# Redesigning an antibody against the acetolactate synthase small subunit

The target is the small, regulatory subunit of bacterial acetolactate synthase, or possibly one domain of it. Its site spans helices, strands and loops, mixing charged and hydrophobic side chains.

Target sequence: MNQYQLSVNAHYRPEILERILRVVRHRGFRVNAMTMGQPAEADAISIEMTVSSLRSVELLSVQLTKLMDVTSVQVK

Starting antibody Fv: VH: QITLKESGPTLVKPTQTLTLTCTVSGFSLTRYGVHWIRQPPGKALEWLGVIYSAGVKHYNAAFMSRLTITKDNSKNQVVLTMNNMDPVDTATYYCARRGSLTTALGYWGQGTLVTVSS VL: DIQMTQSPSSLSASVGDRVTITCKASQDIEDALAWYQQKPGKAPKLLIYDATNLETGVPDRFSGSGYGTDFTFTISSLQPEDIATYFCQQSLLGPMTFGQGTKLEIK

Backbone model:
């Protein structure tokens, strides 16, 4: 099982964290740590996550990018 | 006032490359992305892709082999390039922007009809 | 891709009637559902966003409801200027997908 760090940038809306976490869980990743910045501007946030799984993090990254509110995903 | 306007050729021959420009006003391309959507005559709308404010692109897999979206933030322009046009690509092409707190498309250009024929 | 199935495909009603159009998503899209009005030769106009929220400047005779997969669009009292085609659209996951439309006519 490998551990990864993700930086997720998204447009803010009340549901954005729930939507991101739903994808992470559905793709079989465990969230070990997470921070979410306050909305810096009216419609942008950054979420830093540490996740672990036996599955490919690149596939998680692709699935997160499919969310229309998510503007970028970076695997650190 | 937020506006988007599509410009480019209205007639393209099969196999040629289509280039459309969306010129935006009333908002910055550094803060909002721009979507491209098309509508074949009498048919449902088809989403083509988006270029986000930071320059990240997301294409509909059905078109991604021949589709490129680019932008110039200082010129307020987003450019759609679609290679190898076919008569089935005849459609009205729109650019659009999301609403402030929604991914729903609140602002649309007038659209431009592109006909692909010999 | 998420398929959006709209019903009915066409509808004829009288001024003052209550009109209902439905939209079904092939998977859970939460509230990420919009309704658009499109008149011939014009771009779509957003009426309802996030399933239930009325866009600024849209008359309150228009409303939306639903969550998950089943959504309803209602015109409480049909007006002559409401002749148009109406589309639903999901915006949860790319590619964004649209219903095939409902053509609304006045009797």
């Amino acid at each position: 099982m490998n551990q990864y760090q993700l930086s997720v940038n998204a447009h803010y809306r009340p549901e954005i964290l729930e939507r991101i976490l739903r994808v992470v869980r559905h793709r079989g990743f465990r969230v070990n740590a997470m921070t979410m910045g306050q909305p810096a501007e009216a419609d942008a946030i950054s979420i830093e996550m540490t996740v672990s799984s036996l599955r490919s993090v690149e596939l998680l990254s692709v699935q997160l990018t499919k969310l229309m509110d998510v503007t970028s995903v970076q695997v650190k | 006032q937020i506006t988007l306007k599509e410009s480019g050729p209205t007639l393209v021959k099969p196999t040629q490359t289509l280039t459309l420009t969306c010129t935006v006003s009333g908002f910055s391309l550094t803060r909002y992305g721009v979507h491209w959507i098309r509508q074949p005559p009498g048919k449902a709308l088809e989403w083509l892709g988006v270029i986000y404010s930071a320059g990240v692109k997301h294409y509909n897999a059905a078109f991604m082999s021949r589709l490129t979206i680019t932008k110039d933030n200082s010129k307020n322009q987003v450019v759609l390039t679609m290679n190898n046009m076919d008569p089935v690509d005849t459609a009205t092409y729109y650019c659009a922007r999301r609403g402030s707190l929604t991914t729903a498309l609140g602002y649309w250009g007038q659209g431009t009809l592109v006909t692909v024929s010999s | 891709d998420i398929q959006m199935t709209q019903s009915p495909s066409s509808l004829s009603a009288s001024v003052g009637d209550r009109v209902t159009i439905t939209c079904k998503a092939s998977q859970d899209i939460e509230d990420a559902l919009a309704w658009y009005q499109q008149k011939p030769g014009k771009a779509p106009k957003l009426l309802i966003y996030d399933a239930t929220n009325l866009e600024t400047g849209v008359p309150d005779r228009f409303s939306g409801s639903g969550y998950g997969t089943d959504f309803t669009f209602t015109i409480s009292s049909l007006q002559p200027e409401d002749i148009a085609t109406y589309f639903c659209q999901q915006s949860l996951l790319g590619p964004m997908t649209f219903g095939q439309g409902t053509k609304l006519e006045i009797k």

Numbering is sequential along each chain. Binder residues are marked VH or VL, and unmarked residues are the target's. All structures and binding changes here are computed predictions, not measurements. Each round modifies the working design, the best so far.

## Round 1

Problem: True or false: VH Y52->L / VL M96->F strengthens binding.

Solution: False; predicted binding is far weaker, and the starting design stays. Originally, VH Y52 hydrogen-bonds to the M68 backbone and rests against T71, while VL M96 contacts M68. The variant cannot be placed reliably, so its contacts offer no explanation.

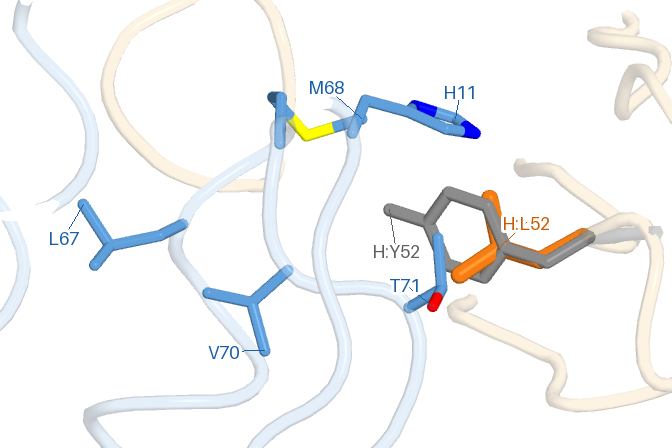
VH Y52->L overlaid on the earlier pose near M68 and T71, with the old side chain gray, the new orange and target residues blue. In every panel, a dashed line is a polar contact in that particular model; only those that persist from model to model count as bonds in the text.

## Round 2

Problem: Does VH A54->K / VH V56->Q / VL D31->K / VL G94->A help or hurt?

Solution: It helps predicted binding, and all four replacements carry forward. VL K31 pairs with E15, which VL D31 probably repelled, but gives up salt bridges to R13 and R19. VH Q56 settles against S72, VH K54 grazes N9, and VL A94 keeps the backbone hydrogen bond to K66. No single replacement can take the credit.

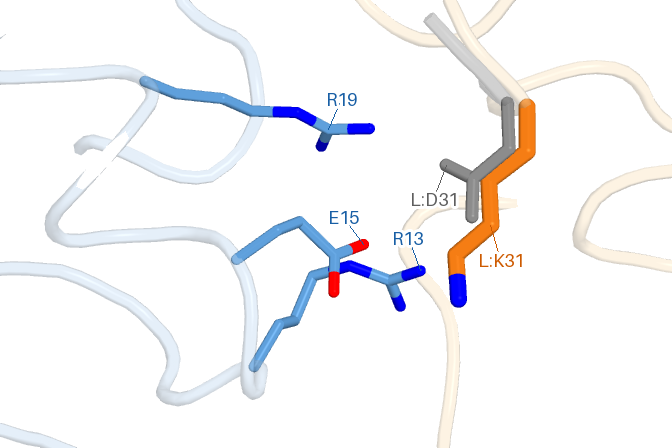
VL D31->K with R13, E15 and R19.

## Round 3

Problem: Compared with the working design, does VL K31->A / VL E55->H improve binding?

Solution: No, predicted binding is on a par, and neither is kept. VL A31 loses both the E15 salt bridge and the like-charge encounter with R13, effects that may cancel. VL position 55 makes no lasting contact either way.

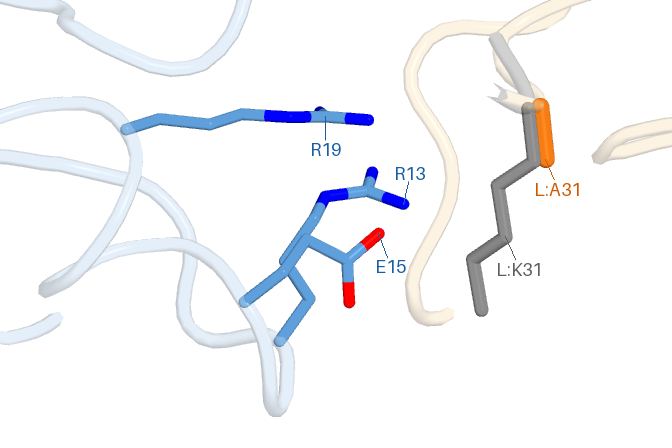
VL K31->A with R13, E15 and R19.

## Round 4

Problem: Is it correct that VL D50->R outperforms the working design?

Solution: No; it is predicted to underperform and is dropped. VL D50 forms a salt bridge with R13, whereas arginine only brushes P14 and E15. VH R98 also loses H11. An acid probably suits this position because it complements R13.

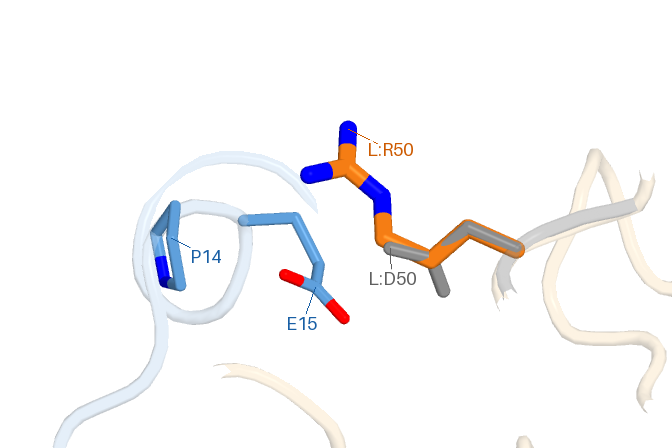
VL D50->R near P14 and E15, with the old binder overlaid on the new pose.

## Round 5

Problem: True or false: VH T103->Q / VL E30->Q / VL L92->Y / VL M96->Y strengthens binding.

Solution: False; predicted binding falls sharply, and the set is discarded. The antibody adopts a different pose, exchanging these positions' contacts with M68, R19 and R22 for others at V62, T65, Q74 and V75. Extra bulk around M68 and the lost negative charge may both contribute.

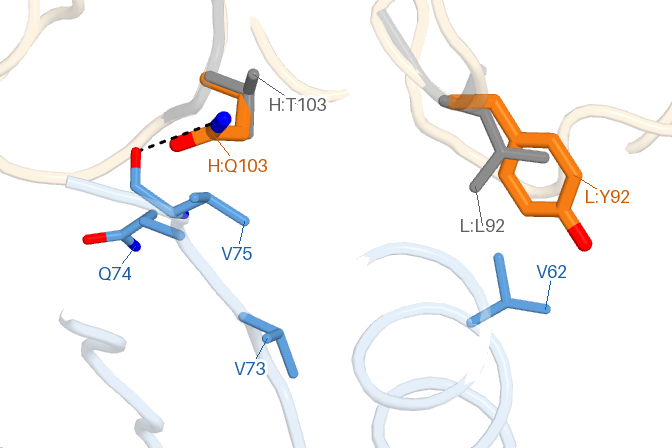
VH T103->Q / VL L92->Y near V62, Q74 and V75, with the old binder overlaid on the new pose.

## Round 6

Problem: Does VH R98->L / VH S100->K / VL D28->K / VL S91->A help or hurt?

Solution: It hurts modelled binding, so none is kept. VH R98 hydrogen-bonds to H11 and the A42 backbone, which a leucine side chain cannot do. The other positions have little contact before or after, making the lost arginine a plausible but unisolated cause.

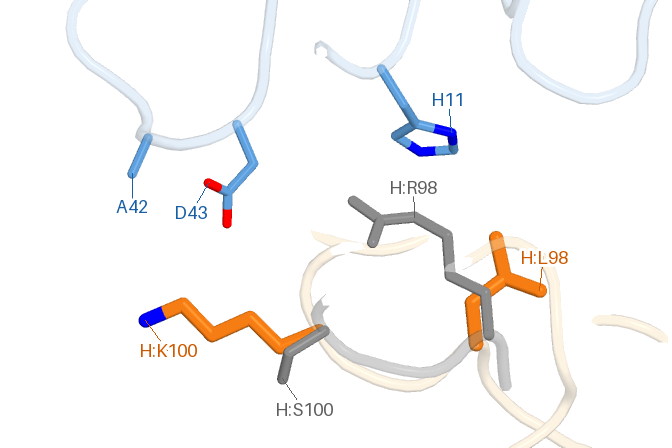
VH R98->L / VH S100->K with H11, A42 and D43.

## Round 7

Problem: Compared with the working design, does VH S53->Y / VH L101->G improve binding?

Solution: Yes, predicted binding improves, and both carry forward. VH Y53 reaches T71, where the small serine had no stable contact, and VH G101 preserves a backbone hydrogen bond to R13. Added aromatic packing, reduced bulk or both may be responsible.

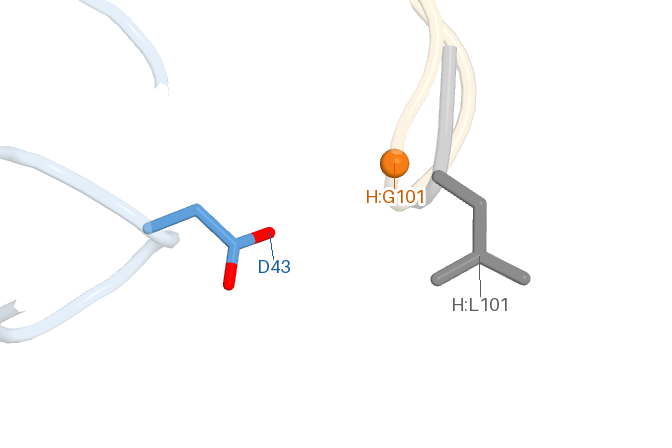
VH L101->G with D43.

## Round 8

Problem: Is it correct that VH Y32->I / VH Y52->I outperforms the working design?

Solution: No; it is predicted to do far worse, so both tyrosines stay. VH I32 loses contact with A42. VH I52 still meets T71 but has no hydroxyl for the M68 backbone, and the salt bridge from VH R31 to E41 disappears. The rings may support neighbouring contacts.

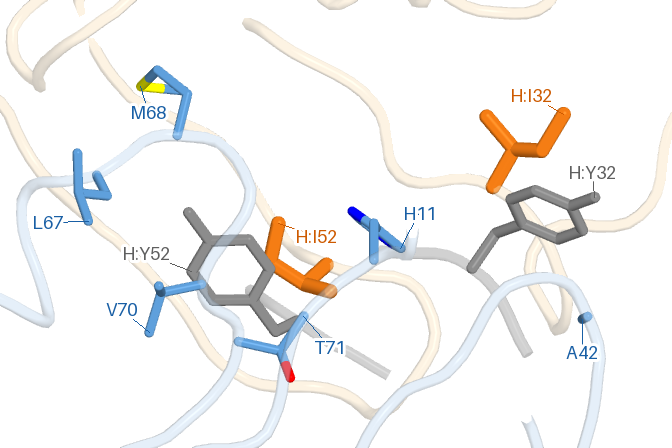
VH Y32->I / VH Y52->I with A42, M68 and T71.

## Round 9

Problem: True or false: VH Y52->L / VL D28->M strengthens binding.

Solution: False; computed binding is much weaker, and both are dropped. VH L52 retains T71 but loses the M68 hydrogen bond, while contacts elsewhere with E41, A42 and S72 vanish. VL D28 only skimmed R22, so losing the tyrosine is the likelier cause.

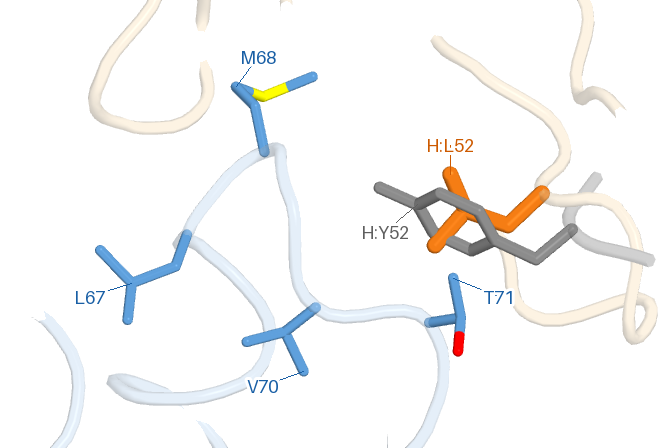
VH Y52->L with L67, M68, V70 and T71.

## Round 10

Problem: Does VL L92->W help or hurt?

Solution: It hurts predicted binding, and leucine stays. Tryptophan keeps the R19 contact and M68 backbone bond and also reaches R22. However, VH R31 loses its E41 salt bridge and VH Y32 leaves A42, suggesting that the large ring disturbs the wider fit.

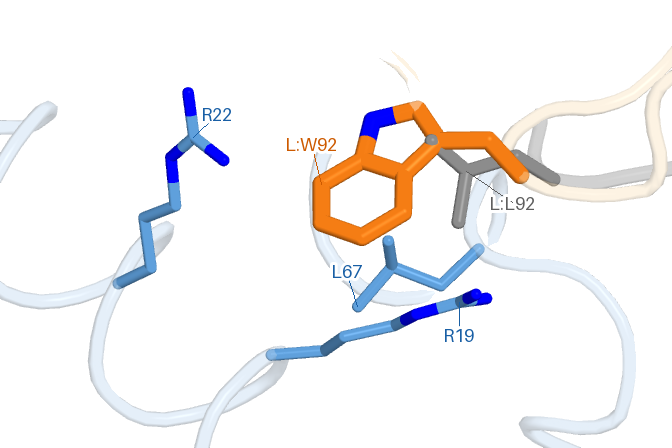
VL L92->W with R19, R22 and L67.

## Round 11

Problem: Compared with the working design, does VL E30->Y improve binding?

Solution: No, predicted binding declines, and glutamate stays. VL E30 forms salt bridges with R19 and R22. Tyrosine lies against R22 but cannot balance those positive charges, which probably explains the loss.

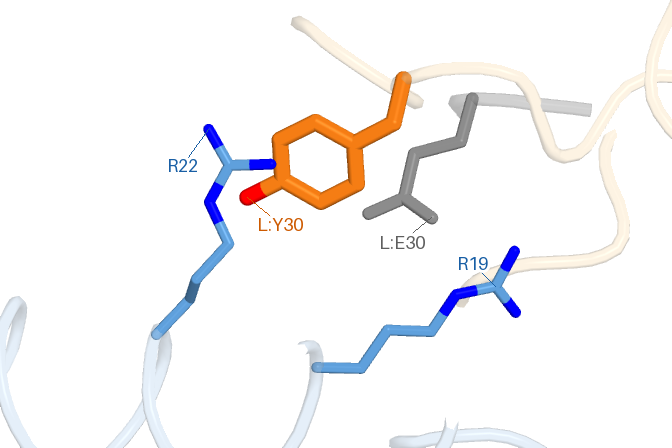
VL E30->Y with R19 and R22.

## Round 12

Problem: Is it correct that VH T103->S / VL K31->D outperforms the working design?

Solution: No; predicted performance is about equal, and neither is adopted. VH S103 trades packing against M68 and D69 for hydrogen bonds. VL D31 regains salt bridges to R13 and R19 but puts an acid beside E15, which lysine only grazed. Gains and costs may balance.

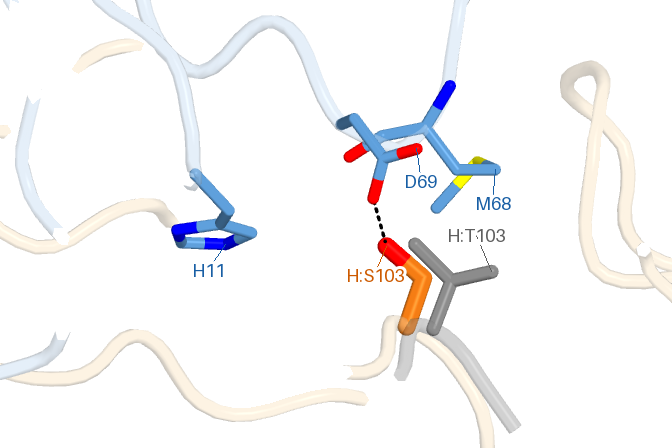
VH T103->S with H11, M68 and D69.

## Round 13

Problem: True or false: VL M96->D strengthens binding.

Solution: False; modelled binding is far weaker, and methionine stays. Both side chains contact M68, but holding a charged aspartate against this hydrophobic residue probably costs it favourable interactions with water.

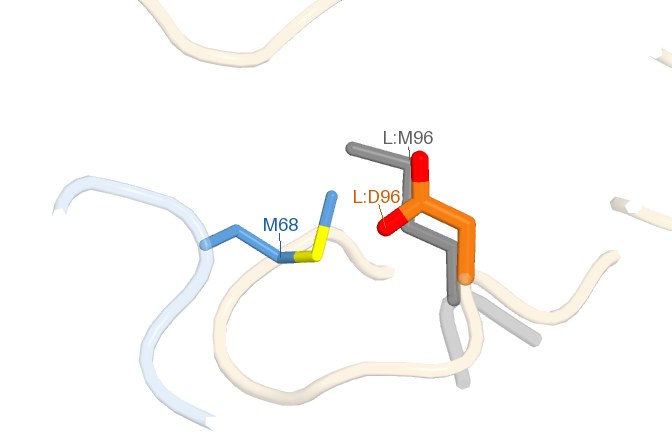
VL M96->D with M68.

## Round 14

Problem: Does VH Y53->S / VL E30->D help or hurt?

Solution: It hurts predicted binding greatly, and both are discarded. VH S53 swaps T71 packing for a hydrogen bond to H11. The shorter VL D30 keeps R19 but misses R22. Reach may matter at either position, though the effects are not separated.

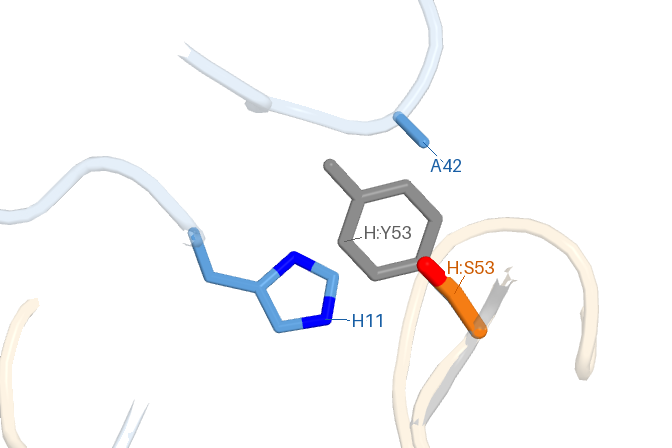
VH Y53->S near H11 and A42, with the old binder overlaid on the new pose.

## Round 15

Problem: Compared with the working design, does VL A32->D improve binding?

Solution: Yes, predicted binding improves, and the replacement carries forward. Alanine scarcely reaches R19, whereas aspartate forms salt bridges with R13 and R19. These apparently outweigh the nearby negative charge of D69 and the loss of hydrogen bonds from VH Y52 and VH R98.

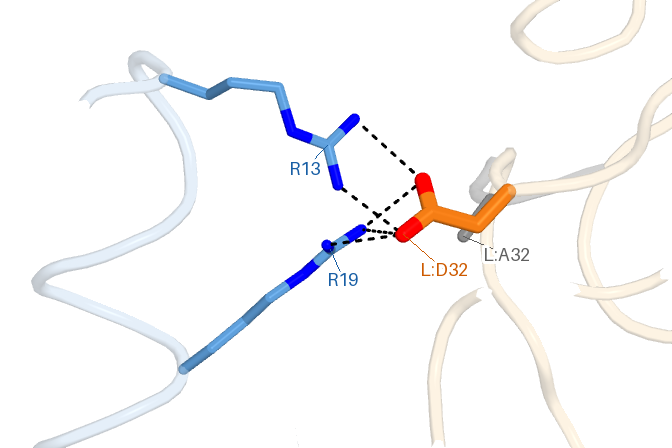
VL A32->D with R13 and R19.

## Round 16

Problem: Is it correct that VH H58->N / VH S100->H outperforms the working design?

Solution: No; predicted binding is essentially unchanged, and neither is kept. VH N58 preserves the hydrogen bond to the T65 backbone while losing packing against T65 and K66. VH H100 gives up only a faint D43 contact. The lost contacts may contribute little.

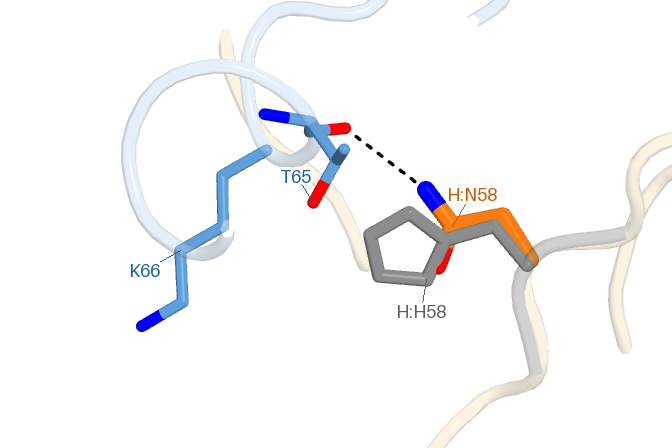
VH H58->N with T65 and K66.

## The final design

The best design combines rounds 2, 7 and 15, and is predicted, with a confidently modelled interface, to bind far better than the start.

Final sequence: VH: QITLKESGPTLVKPTQTLTLTCTVSGFSLTRYGVHWIRQPPGKALEWLGVIYYKGQKHYNAAFMSRLTITKDNSKNQVVLTMNNMDPVDTATYYCARRGSGTTALGYWGQGTLVTVSS VL: DIQMTQSPSSLSASVGDRVTITCKASQDIEKDLAWYQQKPGKAPKLLIYDATNLETGVPDRFSGSGYGTDFTFTISSLQPEDIATYFCQQSLLAPMTFGQGTKLEIK

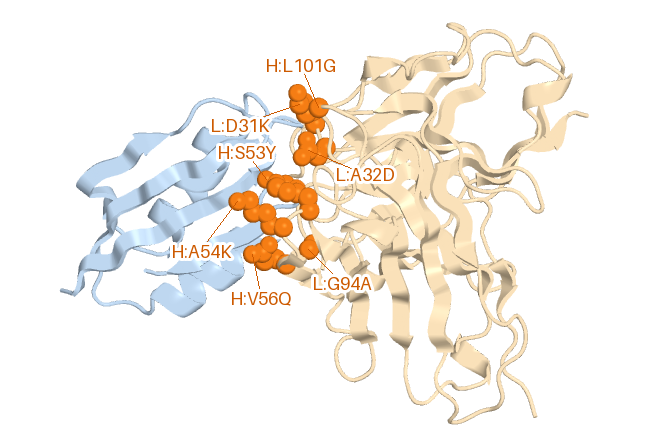
The final complex, with the target pale blue, the binder pale orange and side chains that differ from the start as orange spheres.

## What this target wants

The predictions favour acids facing R13, R19 and R22: glutamate at VL 30 and aspartate at VL 32 and VL 50. VL 31, which also faces E15, appears tolerant of either charge.

Around M68, they favour moderately sized hydrophobic side chains at VL L92 and VL M96, with backbone hydrogen bonds from VL L92 to M68 and VL A94 to K66. Near H11, A42 and T71, they favour aromatic VH Y32, VH Y52 and VH Y53, alongside VH R98, which ends up paired with D69. These VH preferences are less certain because they come from combined replacements.

The predictions argue against a charge at VL 96, a bulky ring at VL 92, an aliphatic residue at VH 52, and removing the acids at VL 30 or VL 50.